Biochemist: The target is an NlpE N-terminal domain-containing protein from Algoriphagus.

Target sequence: MFWKRTKIKLLFYAMLFTLIACSQIRNEDEELVEYIAKITASKSPEGNFIILADNGCSGCRKIVQQYSLSHPQEEFETTLIIRDIKTLDMVKDDFWDFSGKLFIDSLRVYEKTDLNLPPAISFSIQNGKIKPLPLDLDI

Starting minibinder: SEREKHERAYERFKKTVPRLLKALIVFKKAKTNKEILKSLKKLLKINKELLAILKEMSHRKKAREVAPMVEANIKMTKELIREVEADN

Predicted starting complex, target first:
């Protein structure tokens, strides 16, 4: 009985710590929208988005060029976010002529999130909700 | 779609966490061996369900970090069930 009460207490606290850890797991789409809001300084991000990892996307420039050629009207309404940058100046040189909005995650806000995005991803945000974007992106 | 699967897993996760808390409170209040055993079996079931959900959410780093904690809970719960049954 005495040793059993000790094991009961240990199990109780182990499960309590599990519950605390579970409370830190957030909705992925909500976290993504919040990340974009921080990077763009926008309360309610809307429209088309492309997020590229500078250090994990060997052809990021081609991906943007292909998008620009395929969707010239939509480029003006598209926000490009570059994350995990190597060098700020090189990223600026690579993308200075993008006709849409360009944001660079130079403070590495992405690293503070629990997001696990592929090196290149595109989507739209409509009324705060993530929707698929029908783009031909080769990664 | 993969995104829809992840959304459904998260919704099940949100429902399961309160169930674990409620069952844990019942376990804390259990006094008799019968009550303890019943609550341990309930905790075991819920932890197994939670582990399956966390595996469906393995694209999330925090879910991958919590899964081993739930595995340890399952092992500890099974051991304690065996010990409580042996006292009878």

Every structure and binding outcome here is computed, and nothing has been measured.

Is His59Tyr with Arg60Asn predicted to be a gain-of-affinity pair?

Structural biologist: No, predicted affinity falls. In this binder loop, Arg60 forms salt bridges with the target's Glu31 and Asp114, whereas Asn60 keeps only a hydrogen bond to the Arg26 backbone. Tyr59 rests against the target's Glu28 without histidine's hydrogen bond. The loop probably needs its polar contacts with this acidic patch.

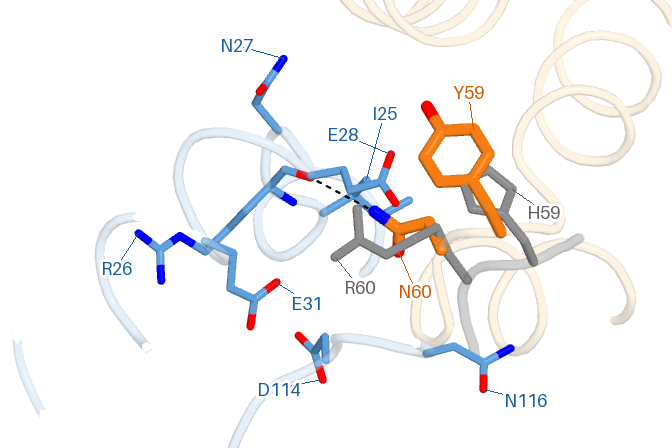
Arg60Asn and His59Tyr near the target's Glu28, Glu31 and Asp114, with old side chains gray, new ones orange and target residues blue. Throughout, dashed lines are the polar contacts of just the one model drawn; a bond that most other predictions lack is treated as absent in the text.

Biochemist: Hypothetically, would Tyr10Leu with Asn47Tyr make binding worse or better?

Structural biologist: Worse, by prediction. Tyr10, in helix 1, lies against the target's Arg26 and Asn27 and hydrogen-bonds to the Asn27 backbone. Leucine only touches Asn27. Tyr47, in helix 2, gains packing on the target's Met15, apparently too little to compensate.

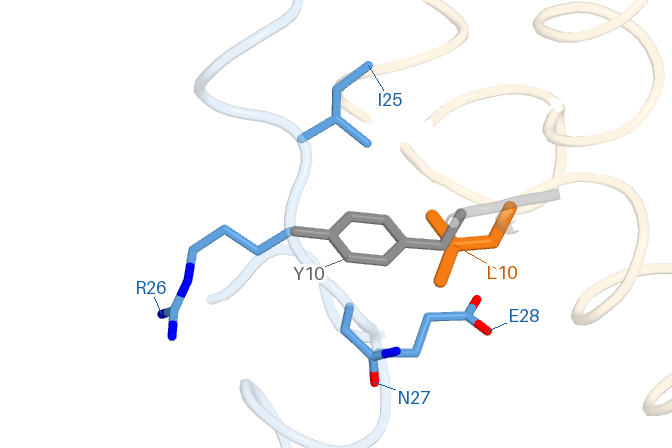
Tyr10Leu beside the target's Arg26 and Asn27.

Biochemist: Would a mutant with Arg60Tyr, Lys61Asp and Asn73Leu bind better or worse than the parent sequence?

Structural biologist: Worse, as modelled. Tyr60 cannot form arginine's salt bridges, and Asp61 loses the backbone hydrogen bond to the target's Asp114. In helix 3, Leu73 trades a hydrogen bond to the target's Thr18 for broader packing. Removing positive charge beside acidic residues is a plausible cause.

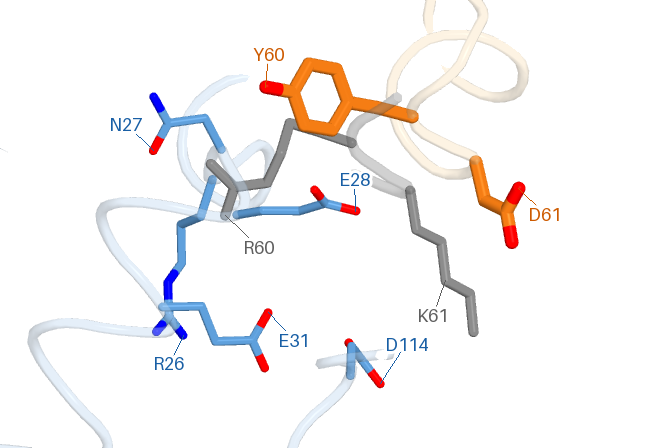
Arg60Tyr and Lys61Asp near the target's Asn27, Glu31 and Asp114.

Biochemist: Assess whether Leu21Asn with Lys61Arg damages binding.

Structural biologist: It doesn't; predicted binding is stable. Asn21 still touches the target's Leu19. Arg61 keeps the charge and the bond to the target's Asp114, which uses the binder's backbone. We keep the parent sequence, as with any tie or loss.

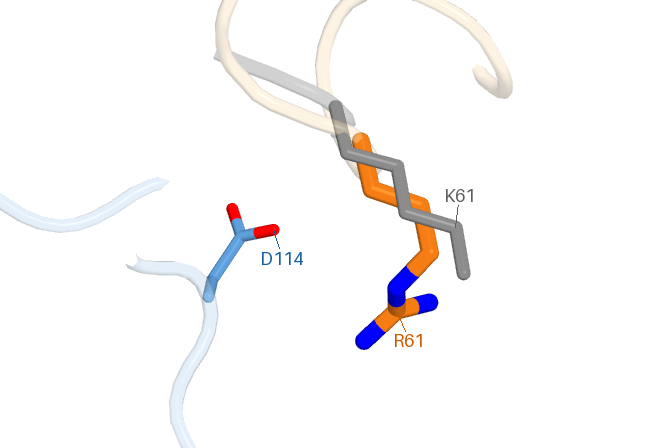
Lys61Arg beside the target's Asp114.

Biochemist: Do Glu2Leu and Leu21Met raise affinity?

Structural biologist: No, predicted affinity is unchanged. Neither residue at position 2 makes steady contact, and Met21 meets the target's Leu19 just as leucine does.

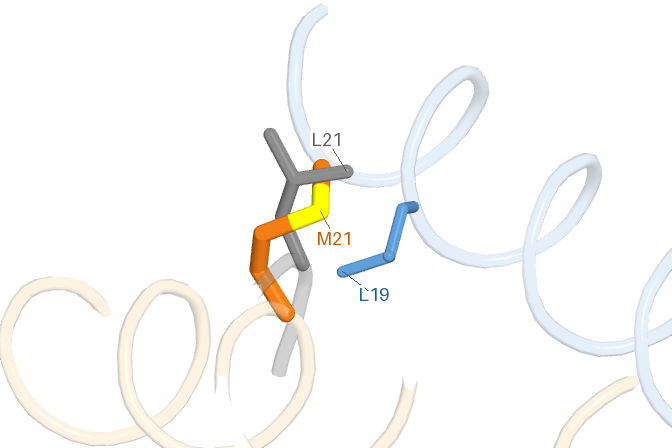
Leu21Met against the target's Leu19.

Biochemist: Would Phe13Met, Arg60Asn and Asp87Trp together weaken or strengthen binding?

Structural biologist: They are expected to weaken it. Met13 keeps the target's Ile25 but loses Cys22, and Trp87 replaces a salt bridge to the target's Lys4 with packing. Asn60 again gives up arginine's salt bridges, making it the suspect, though it isn't isolated.

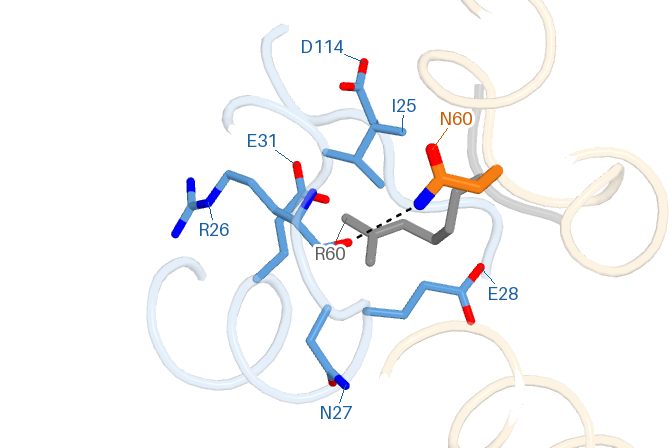
Arg60Asn near the target's Arg26, Glu31 and Asp114.

Biochemist: How would Glu79Ala with Leu80Ile compare with the parent sequence?

Structural biologist: About the same, by prediction. Glu79, in helix 3, only grazes the target's Lys7. Ile80 stays against Lys7 and swaps the target's Ile8 for Leu11, one hydrophobic neighbour for another.

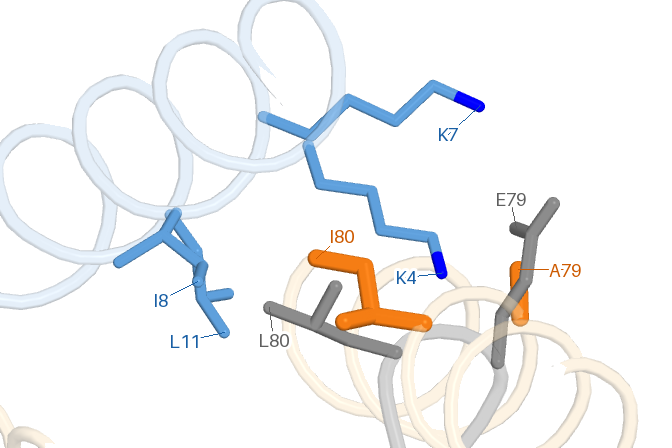
Leu80Ile and Glu79Ala near the target's Lys7, Ile8 and Leu11.

Biochemist: Do Asn33Tyr, Arg60Lys and Val70Phe damage binding?

Structural biologist: They do; modelled binding suffers. Tyr33 makes no steady contact, while Phe70 gains packing on the target's Thr18 and Cys22. Lys60 keeps the target's Glu31 and Arg26 but loses Asp114. Charge alone may not suffice, since arginine's guanidinium can engage more partners at once.

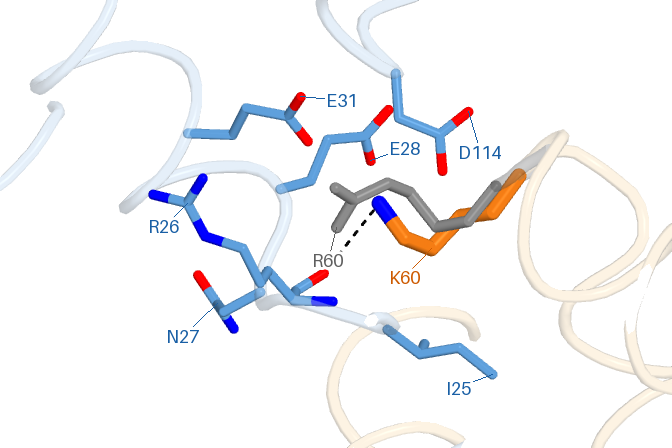
Arg60Lys near the target's Arg26, Glu31 and Asp114.

Biochemist: Are Tyr10Gln, Asn33Pro and Ala63Tyr a gain-of-affinity set?

Structural biologist: No, they reduce predicted affinity. Gln10 hydrogen-bonds to the target's Glu28 backbone but abandons Arg26 and Asn27. Pro33 remains peripheral, and Tyr63 settles against the target's Ile25. As with leucine at position 10, the missing aromatic ring may be responsible.

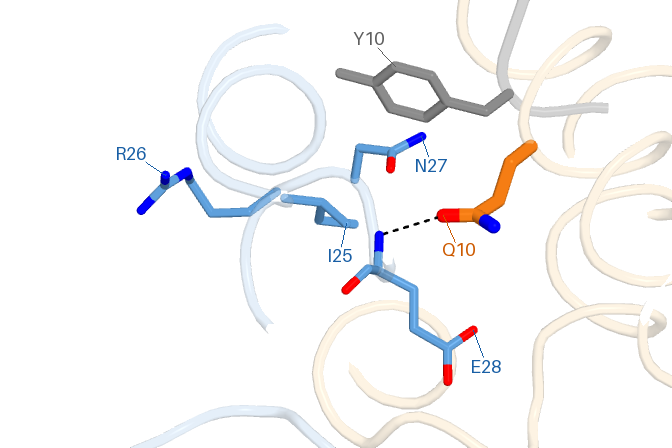
Tyr10Gln near the target's Arg26, Asn27 and Glu28.

Biochemist: Would Leu21Val, Val70Ser and Glu83Ile make binding worse or better?

Structural biologist: Neither, in the prediction. Val21 still reaches the target's Leu19, and Ser70 loses only a glancing contact. Ile83, late in helix 3, packs against the target's Lys4 and Lys7, so the lost salt bridge to Lys7 seems dispensable.

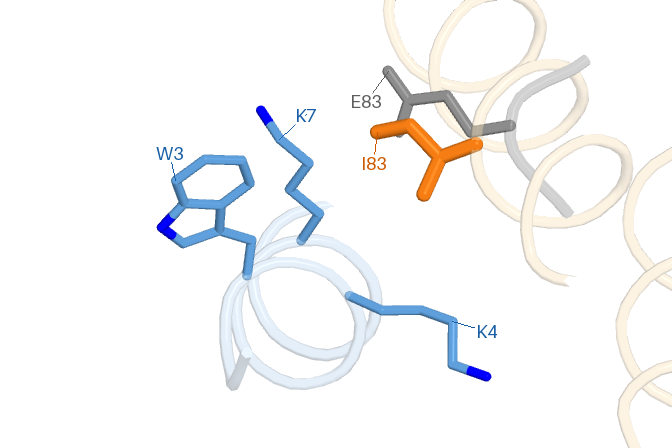
Glu83Ile near the target's Trp3, Lys4 and Lys7.

Biochemist: Would Glu7Gln with Phe13Met bind better or worse than the parent sequence?

Structural biologist: Better, as predicted, and this mutant becomes the parent sequence. Glu7, in helix 1, sits near the target's like-charged Asp29. Neutral Gln7 packs against Asp29 and hydrogen-bonds to Asn27. Met13 keeps the target's Ile25, while the binder's Leu50 picks up Cys22. Relief of repulsion is the likeliest explanation, though methionine may contribute.

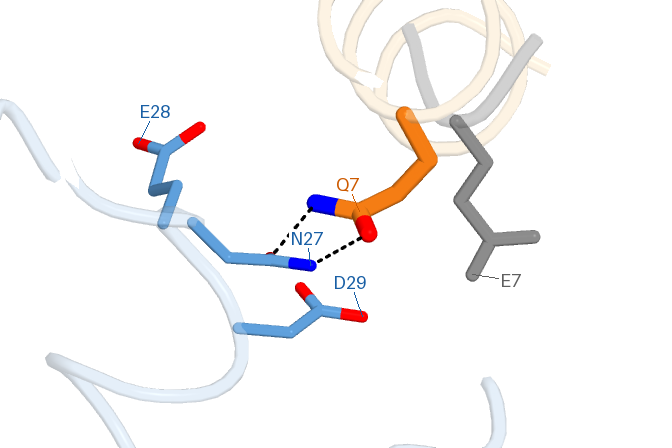
Glu7Gln beside the target's Asn27 and Asp29.

Biochemist: Assess whether Val66Ala with Thr77Ser harms binding.

Structural biologist: It doesn't; predicted binding holds. Ala66 loosens helix 3's contact with the target's Ala21, and Ser77, like threonine, only brushes the target's Leu11 and Met15. Neither position seems to bear much load.

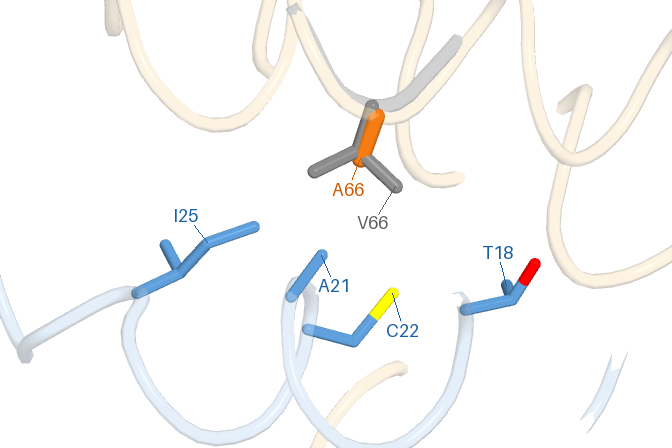
Val66Ala near the target's Ala21 and Cys22.

Biochemist: Do Phe27Tyr, Met69Ser and Ala72Asn increase affinity?

Structural biologist: No, computed affinity stays level. Tyr27, in helix 1, adds a hydrogen bond to the target's Ile8 backbone and exchanges Leu11 for Phe12. Ser69 trades packing on the target's Phe17, Thr18 and Ala21 for a hydrogen bond to Thr18. Asn72 makes no steady contact. Gains and losses may cancel.

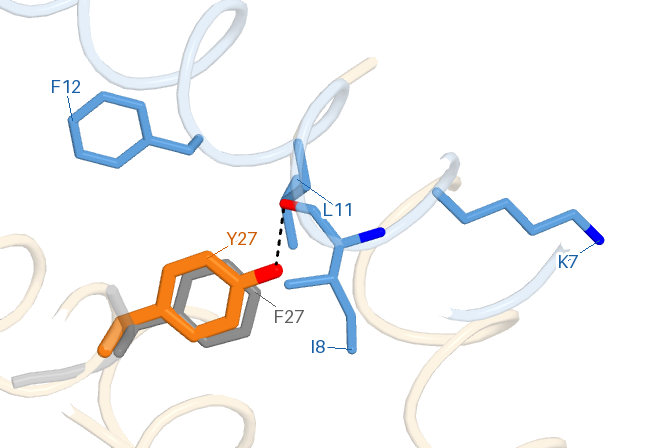
Phe27Tyr near the target's Ile8, Leu11 and Phe12.

Biochemist: Hypothetically, would Leu24Met with Glu83Gln help or hurt?

Structural biologist: Neither, as modelled. Met24 keeps leucine's hydrophobic contacts with the target's Phe12, Met15 and Leu16, and adds Leu19. Gln83 turns the salt bridge with the target's Lys7 into a hydrogen bond.

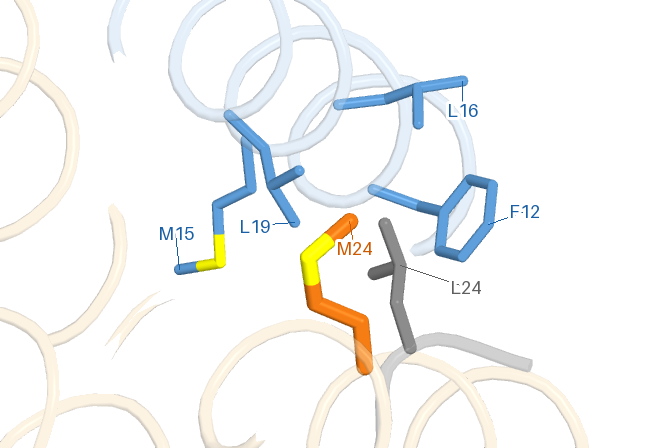
Leu24Met against the target's Phe12, Met15, Leu16 and Leu19.

Biochemist: How would Val17Ile with Leu50Met compare with the parent sequence?

Structural biologist: Predicted binding is about the same. Ile17 extends from the target's Leu19 to Cys22 and Ser23, and Met50 preserves contact with Cys22. The contacts don't explain why the extra packing brings no gain.

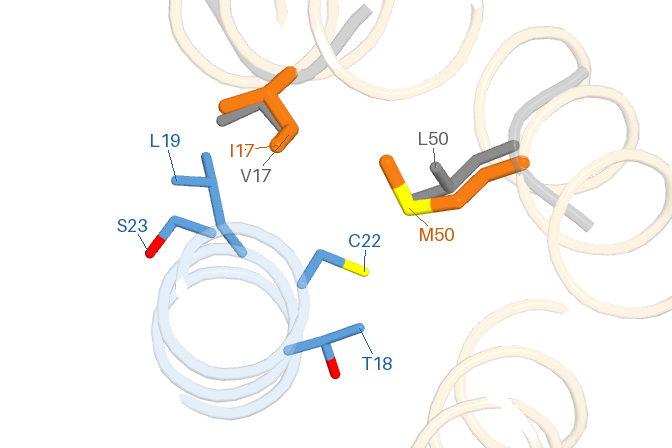
Val17Ile and Leu50Met near the target's Leu19, Cys22 and Ser23.

Biochemist: Do Leu40Phe, Leu50Ile and Glu83Gln damage binding?

Structural biologist: No, modelled binding is stable. In helix 2, Phe40 gains packing on the target's Ile8 and Leu11, while Ile50 draws back from Cys22. Gln83 now only skims the target's Lys4 and Lys7, again suggesting that the salt bridge is optional.

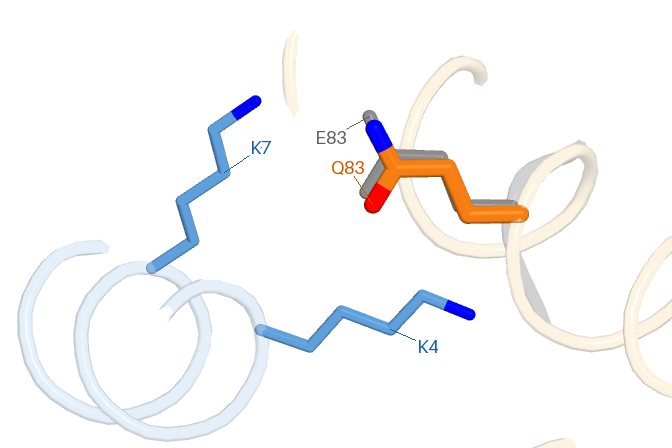
Glu83Gln near the target's Lys4 and Lys7.

Biochemist: Is Leu40Ala with Asp87Ser a gain-of-affinity pair?

Structural biologist: No, predicted affinity is unchanged. Ala40 loses a faint contact with the target's Leu11, and Ser87, in the binder's tail, loses the salt bridge to Lys4. Such an edge pairing may be worth little because water competes for both charges.

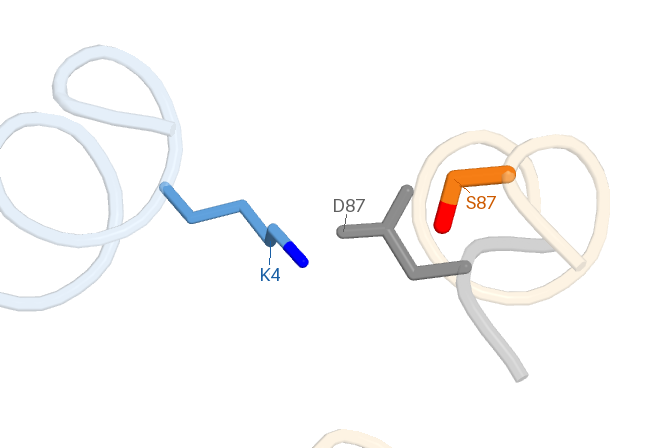
Asp87Ser near the target's Lys4.

Biochemist: Would Leu20Gln, Leu24Val and Asp87Glu make binding worse or better?

Structural biologist: Neither, by prediction. Gln20 still lies against the target's Leu19, Val24 against Phe12, Met15 and Leu16, and Glu87 still pairs with Lys4. The target's helix appears to accept varied side-chain shapes.

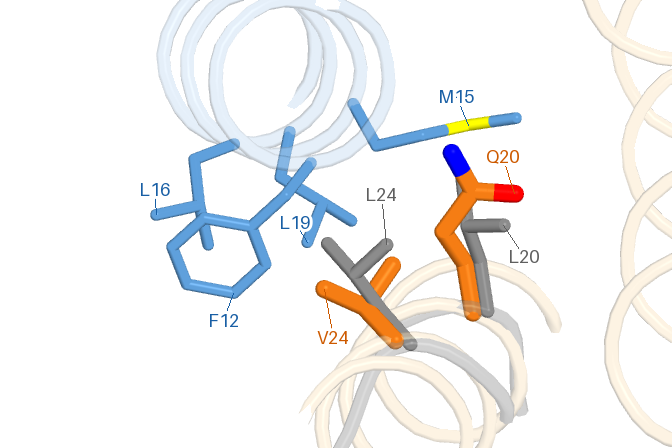
Leu24Val and Leu20Gln against the target's Phe12, Met15, Leu16 and Leu19.

Biochemist: Would Arg3Leu, His6Arg and Phe27Tyr bind better or worse than the parent sequence?

Structural biologist: Better, in the prediction, so all three are kept. Early in helix 1, Leu3 gives up a salt bridge with the target's Asp29 to nestle against hydrophobic Leu32, Ile121 and Phe123. His6 only grazes the target's Glu28, whereas Arg6 forms a salt bridge with it and hydrogen-bonds to the Leu115 and Asn116 backbones. Tyr27 again bonds to the target's Ile8 backbone. It also appears in an earlier tie, so positions 3 and 6 probably matter more, though none is isolated.

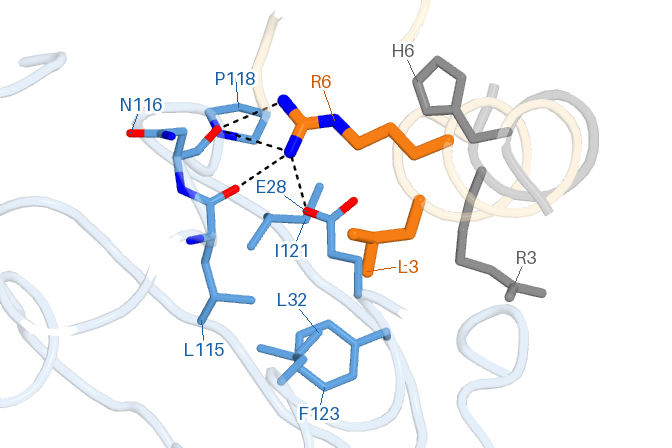
Arg3Leu and His6Arg near the target's Glu28, Leu32, Leu115, Asn116, Ile121 and Phe123.

Biochemist: Which design is best overall?

Structural biologist: That last mutant, carrying Arg3Leu, His6Arg, Glu7Gln, Phe13Met and Phe27Tyr. It is predicted to bind far better than the start, with a confidently modelled interface.

Final sequence: SELEKRQRAYERMKKTVPRLLKALIVYKKAKTNKEILKSLKKLLKINKELLAILKEMSHRKKAREVAPMVEANIKMTKELIREVEADN

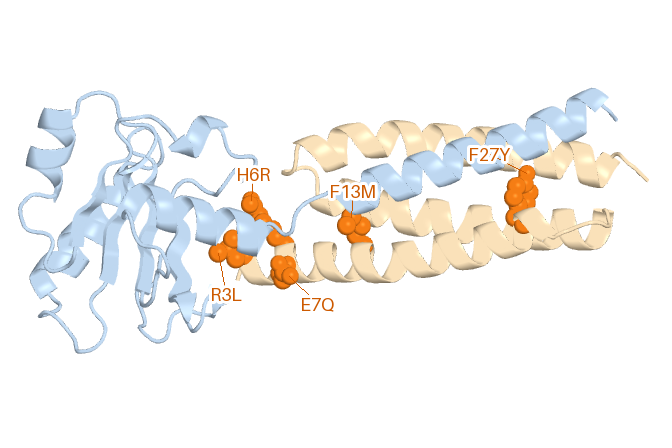
The whole final complex, with the target pale blue, the binder pale orange and side chains that differ from the start as orange spheres.

Biochemist: What does this target want from a binder?

Structural biologist: The predictions favor arginine at binder positions 6 and 60, facing the target's acidic Glu28, Glu31 and Asp114 and nearby backbone. They favor a neutral residue at 7 beside the target's Asp29, tyrosine at 10 against Arg26 and Asn27, and a hydrophobic residue at 3 against Leu32, Ile121 and Phe123.

Along the target's hydrophobic helix, binder positions 13, 17, 24, 27 and 80 suit nonpolar or aromatic side chains of several shapes, while 21, 83 and 87 are permissive. Since the substitutions come in groups, individual roles remain inferences, but the predictions argue against replacing Arg60, even with lysine, removing Tyr10's ring, or placing negative charge beside the acidic patch.